# Side-chain replacements in a minibinder for a Micrococcales DUF1508 domain-containing protein

Target sequence: MAGKYEIFANQPTGFRFRLKASNGDVAVTSENYKTKKSVLEGLDRFRKNAASTNVEDQTLDSLAATE

Starting minibinder, 83 residues: SFTIRTFLHIALAYRAAMPDKDTGKFEIEPDERDMRRFVRALRQSPRARFDPERGQFILPLGDFELSIRIEGNLISVTMRRLN

Predicted structure:
Amino acid sequence: MAGKYEIFANQPTGFRFRLKASNGDVAVTSENYKTKKSVLEGLDRFRKNAASTNVEDQTLDSLAATE
Amino acid sequence: SFTIRTFLHIALAYRAAMPDKDTGKFEIEPDERDMRRFVRALRQSPRARFDPERGQFILPLGDFELSIRIEGNLISVTMRRLN
Repeated sequence: MAGKYEIFANQPTGFRFRLKASNGDVAVTSENYKTKKSVLEGLDRFRKNAASTNVEDQTLDSLAATE
Repeated sequence: SFTIRTFLHIALAYRAAMPDKDTGKFEIEPDERDMRRFVRALRQSPRARFDPERGQFILPLGDFELSIRIEGNLISVTMRRLN
């Protein structure tokens, strides 16, 4: 499953990134960044951390069991 | 598909993208079926609580606290560092 990342200008100023899942069912949208440089750096960090999400936070296990 | 586990992984990845900040915000728009599943999971979670005065769920996540507001098909999340 592949998603697509987009950068867009925010109104009245700034930039945000958005991830759209390949099936189009979910979108994740960032907060506003003041510069294009900062939004690109934020997107790069988010993308890398989302790809390495096999790190388990044991404080979350009870939430995962609710469904 | 979008689940509460997927939500938590997104939140953790977003936290990592927020260096040197005490707060951050992001939004998620799941489809209708996944939204219903997500809300049910939040309501049944022993770790999440609902704050009726602010109209949002409060969920601890490591050293951060998530404030989760559901409006229509939009999940609005504010992350705040716990002291």

The site on this DUF1508 domain-containing protein combines a strand edge with a helical surface. The binder's first strand forms backbone hydrogen bonds with target Ala27, Thr29 and Glu31, while its first helix lies against target residues including Phe17, Val28, Phe46, Asn49 and Ala50. Every structure and outcome here is computed, and none comes from a binding measurement.

## A13Q

What happens when glutamine replaces Ala13 in the binder's first helix?

Prediction: A13Q is far inferior by the score, so the starting sequence remains the working design. Binder Ala13 nestles against target Phe46, Asn49 and Ala50, whereas the glutamine candidate cannot be placed reliably. A space that suits a methyl group probably has no room for a long, polar side chain.

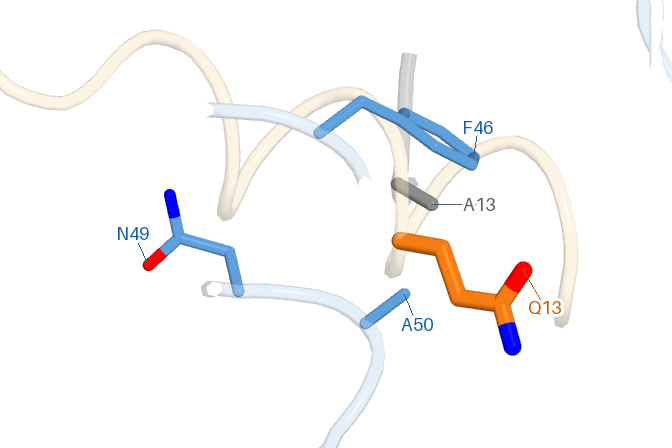
A13Q beside target Phe46, Asn49 and Ala50, with the old side chain in gray, the new one in orange and target residues in blue. Dashes in these pictures mark polar contacts in a single prediction; only those that persist from model to model count as bonds in the text.

## H9T

How does threonine compare with histidine at binder position 9, a helical turn earlier?

Prediction: H9T reduces predicted binding and is dropped. Binder His9 has no consistent target partner in this design, and with threonine the binding arrangement becomes uncertain. The contacts do not explain the loss, though threonine's generally poorer fit to helices could contribute.

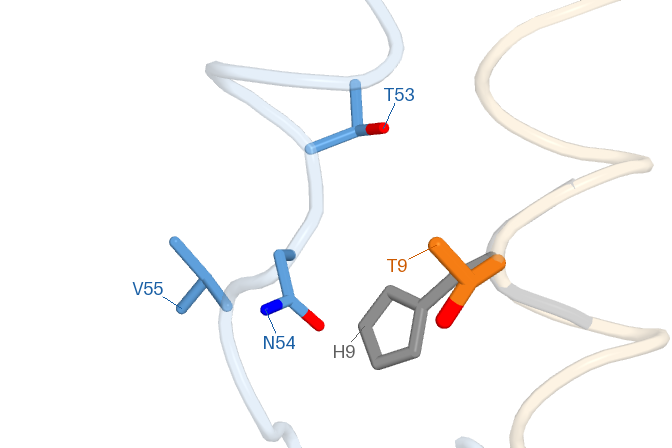
H9T with target Thr53, Asn54 and Val55.

## K25S

What follows if Lys25, in the binder's first strand, becomes serine?

Prediction: K25S is favored by the calculation and enters the working design. Both residues pair backbone to backbone with target Glu31, and the serine candidate lacks a further backbone hydrogen bond that lysine makes to it. No new contact accounts for the gain, but the pairing evidently does not need a long, positive side chain.

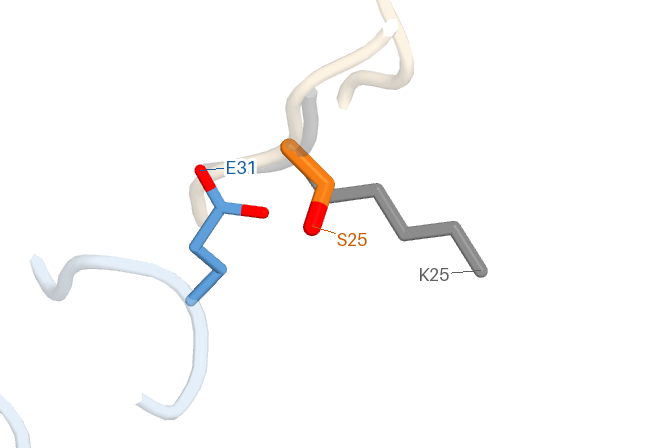
K25S next to target Glu31.

## I4L

Does it matter whether position 4 of the binder's first helix holds isoleucine or leucine?

Prediction: With I4L the candidate is far less likely to bind, by the model, and isoleucine stays. Binder Ile4 only grazes target Ala64, yet leucine leaves no dependable model of the complex. So faint a contact does not explain so large an effect.

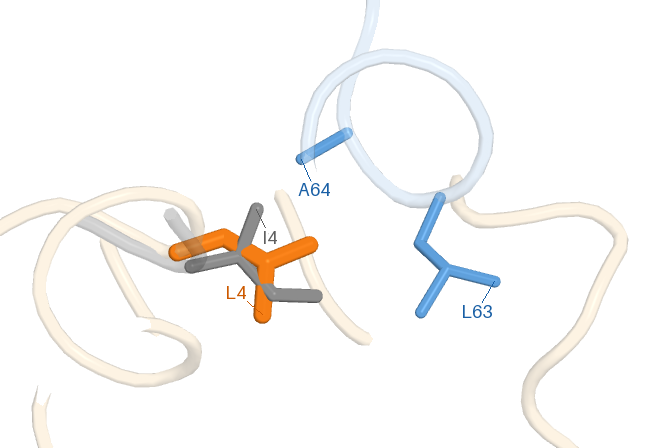
I4L near target Leu63 and Ala64.

## P19I

How does isoleucine fare in place of Pro19, in the loop after the binder's first helix?

Prediction: P19I is expected to give a weaker binder and is set aside. Proline rests against target Arg45, which isoleucine hardly reaches. Binder Tyr14 also loses a hydrogen bond to target Glu31, while the backbone of binder Ser25 gains one. The branched side chain may shift the loop and its neighbors.

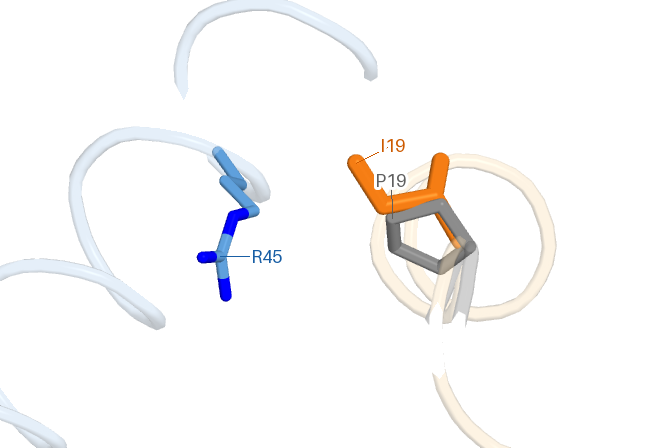
P19I alongside target Arg45.

## P30I

What does the same replacement do at Pro30, just past the binder's first strand?

Prediction: P30I improves predicted binding and joins K25S in the working design. Proline only brushes target Val26, whereas isoleucine packs against it. The larger nonpolar side chain probably covers more of the valine, adding hydrophobic contact at the end of the paired strands.

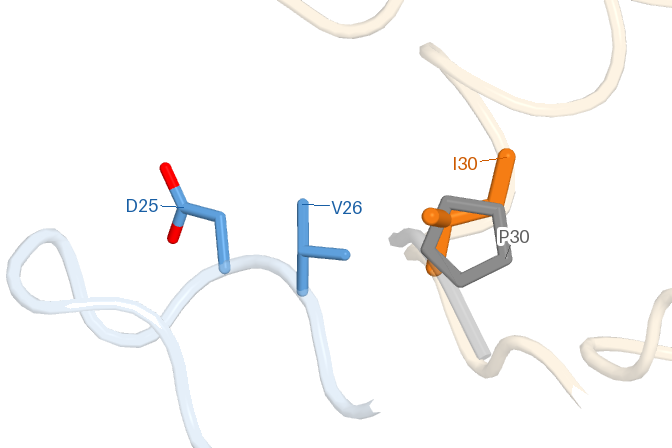
P30I with target Asp25 and Val26.

## I30N

And if binder Ile30 then becomes asparagine?

Prediction: The calculation strongly disfavors I30N, so isoleucine is kept. The packing against target Val26 gives way to a complex with no trustworthy arrangement. Asparagine is roughly as long as isoleucine but polar, which suggests that this spot rewards a side chain that both reaches the valine and is nonpolar.

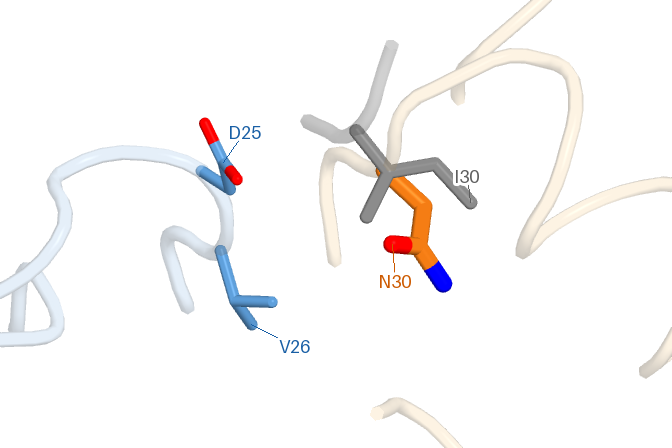
I30N with target Asp25 and Val26.

## E29Q

What comes of exchanging Glu29, in the binder's first strand, for uncharged glutamine?

Prediction: E29Q leaves predicted binding essentially unchanged, and the working design retains glutamate. Either residue makes a backbone hydrogen bond with target Ala27, an interaction that needs no side-chain charge. Elsewhere, binder His9, which by now lies against target Thr53, loses that contact at no evident cost.

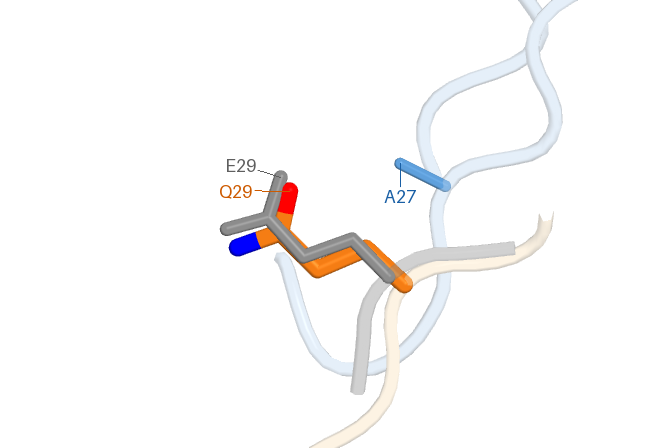
E29Q opposite target Ala27.

## D31S

How does the binder respond to serine in place of its loop residue Asp31?

Prediction: D31S is superior by the score and is carried forward with K25S and P30I. Old and new residues alike make only marginal contact with target Asp25, so the contacts offer no clear cause. The two aspartates do lie close in the starting design, and relief of repulsion between negative charges is one possible reason.

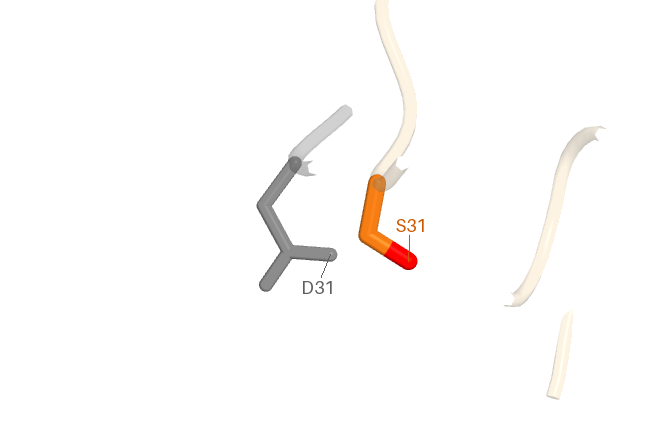
D31S in its binder loop, with no target residue near enough to be drawn.

## E27L

What is the effect of leucine at Glu27, midway along the binder's first strand?

Prediction: E27L sharply reduces predicted binding and is not adopted. Binder Glu27 pairs through its backbone with target Thr29, while the leucine candidate finds no convincing position on the target. The glutamate forms a salt bridge with target Arg16 in the starting design, so its charge may matter, but that bridge is absent from the working design and the reason stays uncertain.

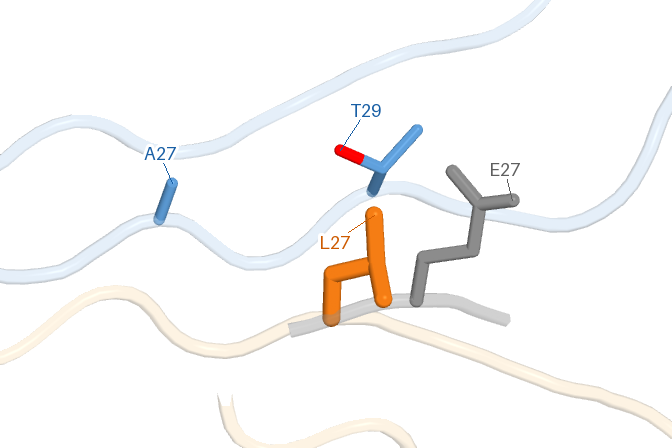
E27L across from target Ala27 and Thr29.

## P19K

What if binder Pro19 is replaced by lysine?

Prediction: P19K is about level by the score, so proline remains. In the working design, proline now sits against target Glu31 and Tyr33. Lysine instead lies along target Arg45, bringing positive charges together, while binder Lys21 gains a salt bridge with target Glu31. These effects may cancel. Unlike isoleucine at this position, lysine also keeps substantial contact with the target.

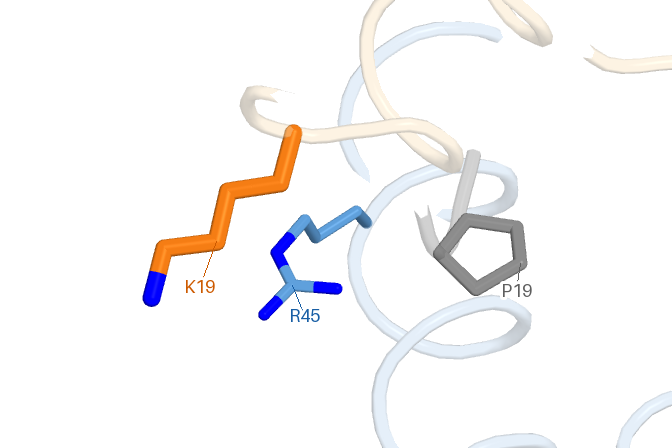
P19K near target Arg45, with the old binder laid onto the new pose.

## S25D

How does aspartate compare with serine at binder position 25?

Prediction: S25D is expected to make a much weaker binder, and serine is retained. The backbone of binder Ser25 hydrogen-bonds to target Glu31, but with aspartate the model cannot settle on a complex. Since both lysine and serine allow the pairing, a likely problem is a negative charge placed beside the target's glutamate.

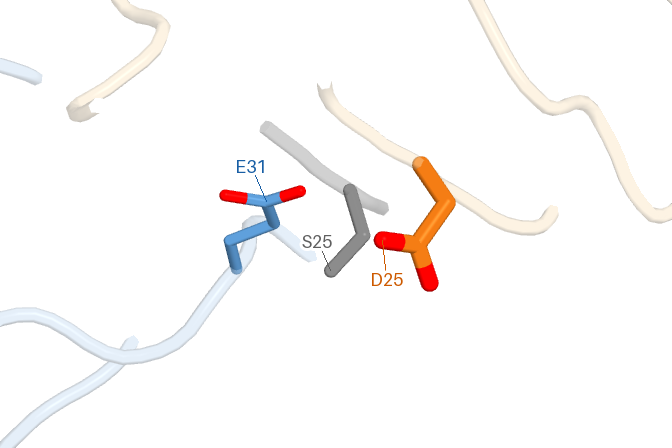
S25D next to target Glu31.

## Y14R

What happens with arginine at Tyr14, in the binder's first helix?

Prediction: Y14R is heavily disfavored by the calculation, and tyrosine stays. Binder Tyr14 fits against target Phe17, Ser30, Glu31 and Phe46, and hydrogen-bonds to both the backbone and side chain of that glutamate. The arginine candidate has no reliable docking position. Arginine can donate hydrogen bonds, but it probably cannot stand in for an aromatic ring beside the target's phenylalanines.

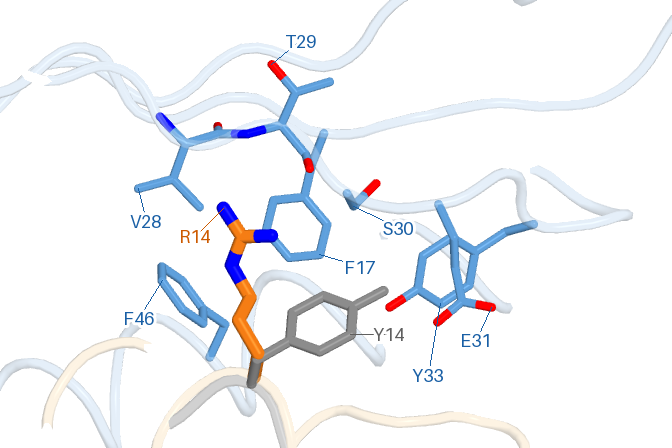
Y14R laid onto the earlier design's pose, among target residues including Phe17, Ser30, Glu31 and Phe46.

## T3I

What does isoleucine do in place of Thr3, near the binder's amino terminus?

Prediction: By the model, the T3I candidate is much less likely to bind, and it is discarded. Threonine lightly touches target Glu67, while isoleucine has no lasting partner. Binder Ser1, Ile4 and Ala17 gain packing with target Glu67, Leu63 and Arg45, respectively. However, binder Phe2 and Tyr14 lose their packing with target Val26 and Glu31, and binder Arg5 loses its salt bridge to target Asp61. The effect seems indirect, with the losses outweighing the gains.

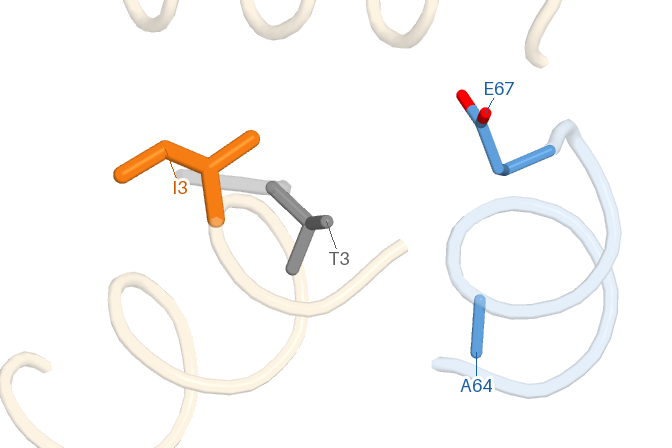
T3I near target Ala64 and Glu67.

## I28W

How does tryptophan fare at Ile28, in the binder's first strand?

Prediction: I28W is markedly inferior by the score and is left out. Isoleucine sits against target Val28, whereas tryptophan leaves the binder's placement unresolved. The bulky indole ring probably does not fit where the two strands meet.

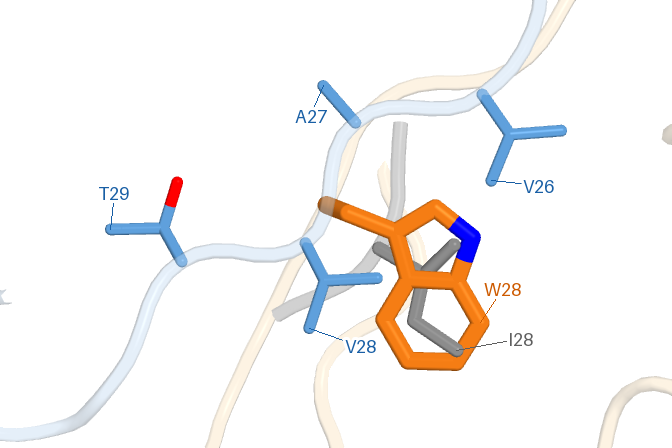
I28W laid onto the earlier design's pose, beside target Val26, Ala27, Val28 and Thr29.

## I28A

What about alanine at the same binder position?

Prediction: Predicted binding is reduced with I28A, and the working design keeps isoleucine. Packing against target Val28 dwindles to glancing contact with target Ala27 and Val28. Binder Ala17 also loses contact with target Gly42, although binder Lys21 gains a salt bridge to target Glu31. Taken with the tryptophan result, this suggests a space that alanine underfills and tryptophan overfills.

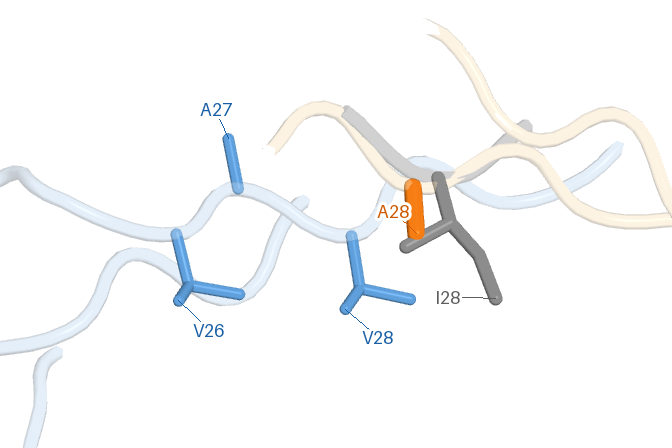
I28A beside target Val26, Ala27 and Val28.

## K25S, P30I and D31S together

The best design overall carries these three replacements and is far superior to the start by the score, with a confidently modelled interface.

Final sequence: SFTIRTFLHIALAYRAAMPDKDTGSFEIEISERDMRRFVRALRQSPRARFDPERGQFILPLGDFELSIRIEGNLISVTMRRLN

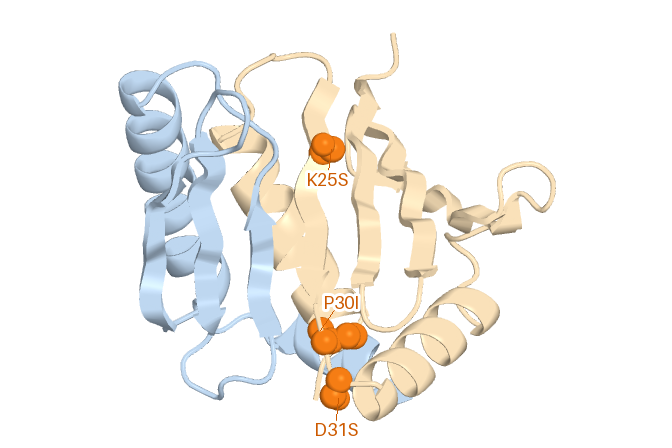
The whole final complex, with the target in pale blue, the binder in pale orange and the side chains from K25S, P30I and D31S as orange spheres.

## What does this target want from a binder?

The predictions favor a helix fitted closely around target Phe46. Binder position 13 suits a small side chain such as alanine, and position 14 suits tyrosine, whose ring meets the target's phenylalanines while its hydroxyl reaches target Glu31. Binder Ile10 and Ala17 extend this packing. In the final model, binder His9 also rests on target Thr53 and Leu60, and binder Arg5 forms a salt bridge with target Asp61.

They also favor a strand in which binder positions 25, 27 and 29 pair with the backbone of target Glu31, Thr29 and Ala27. Serine is preferred at binder position 25 and glutamate at 27, while 29 accepts glutamate or glutamine. Medium-sized nonpolar side chains, here binder Ile28 and Ile30, cover target Val28 and Val26, and neutral serine is preferred to aspartate at binder position 31.

On the binder, the calculations argue against added bulk at 13 or 28, alanine at 28, arginine at 14, a negative charge at 25, leucine at 27 and polar asparagine at 30. They also disfavor T3I, I4L, H9T and P19I, so even positions with little target contact should not be assumed free to change.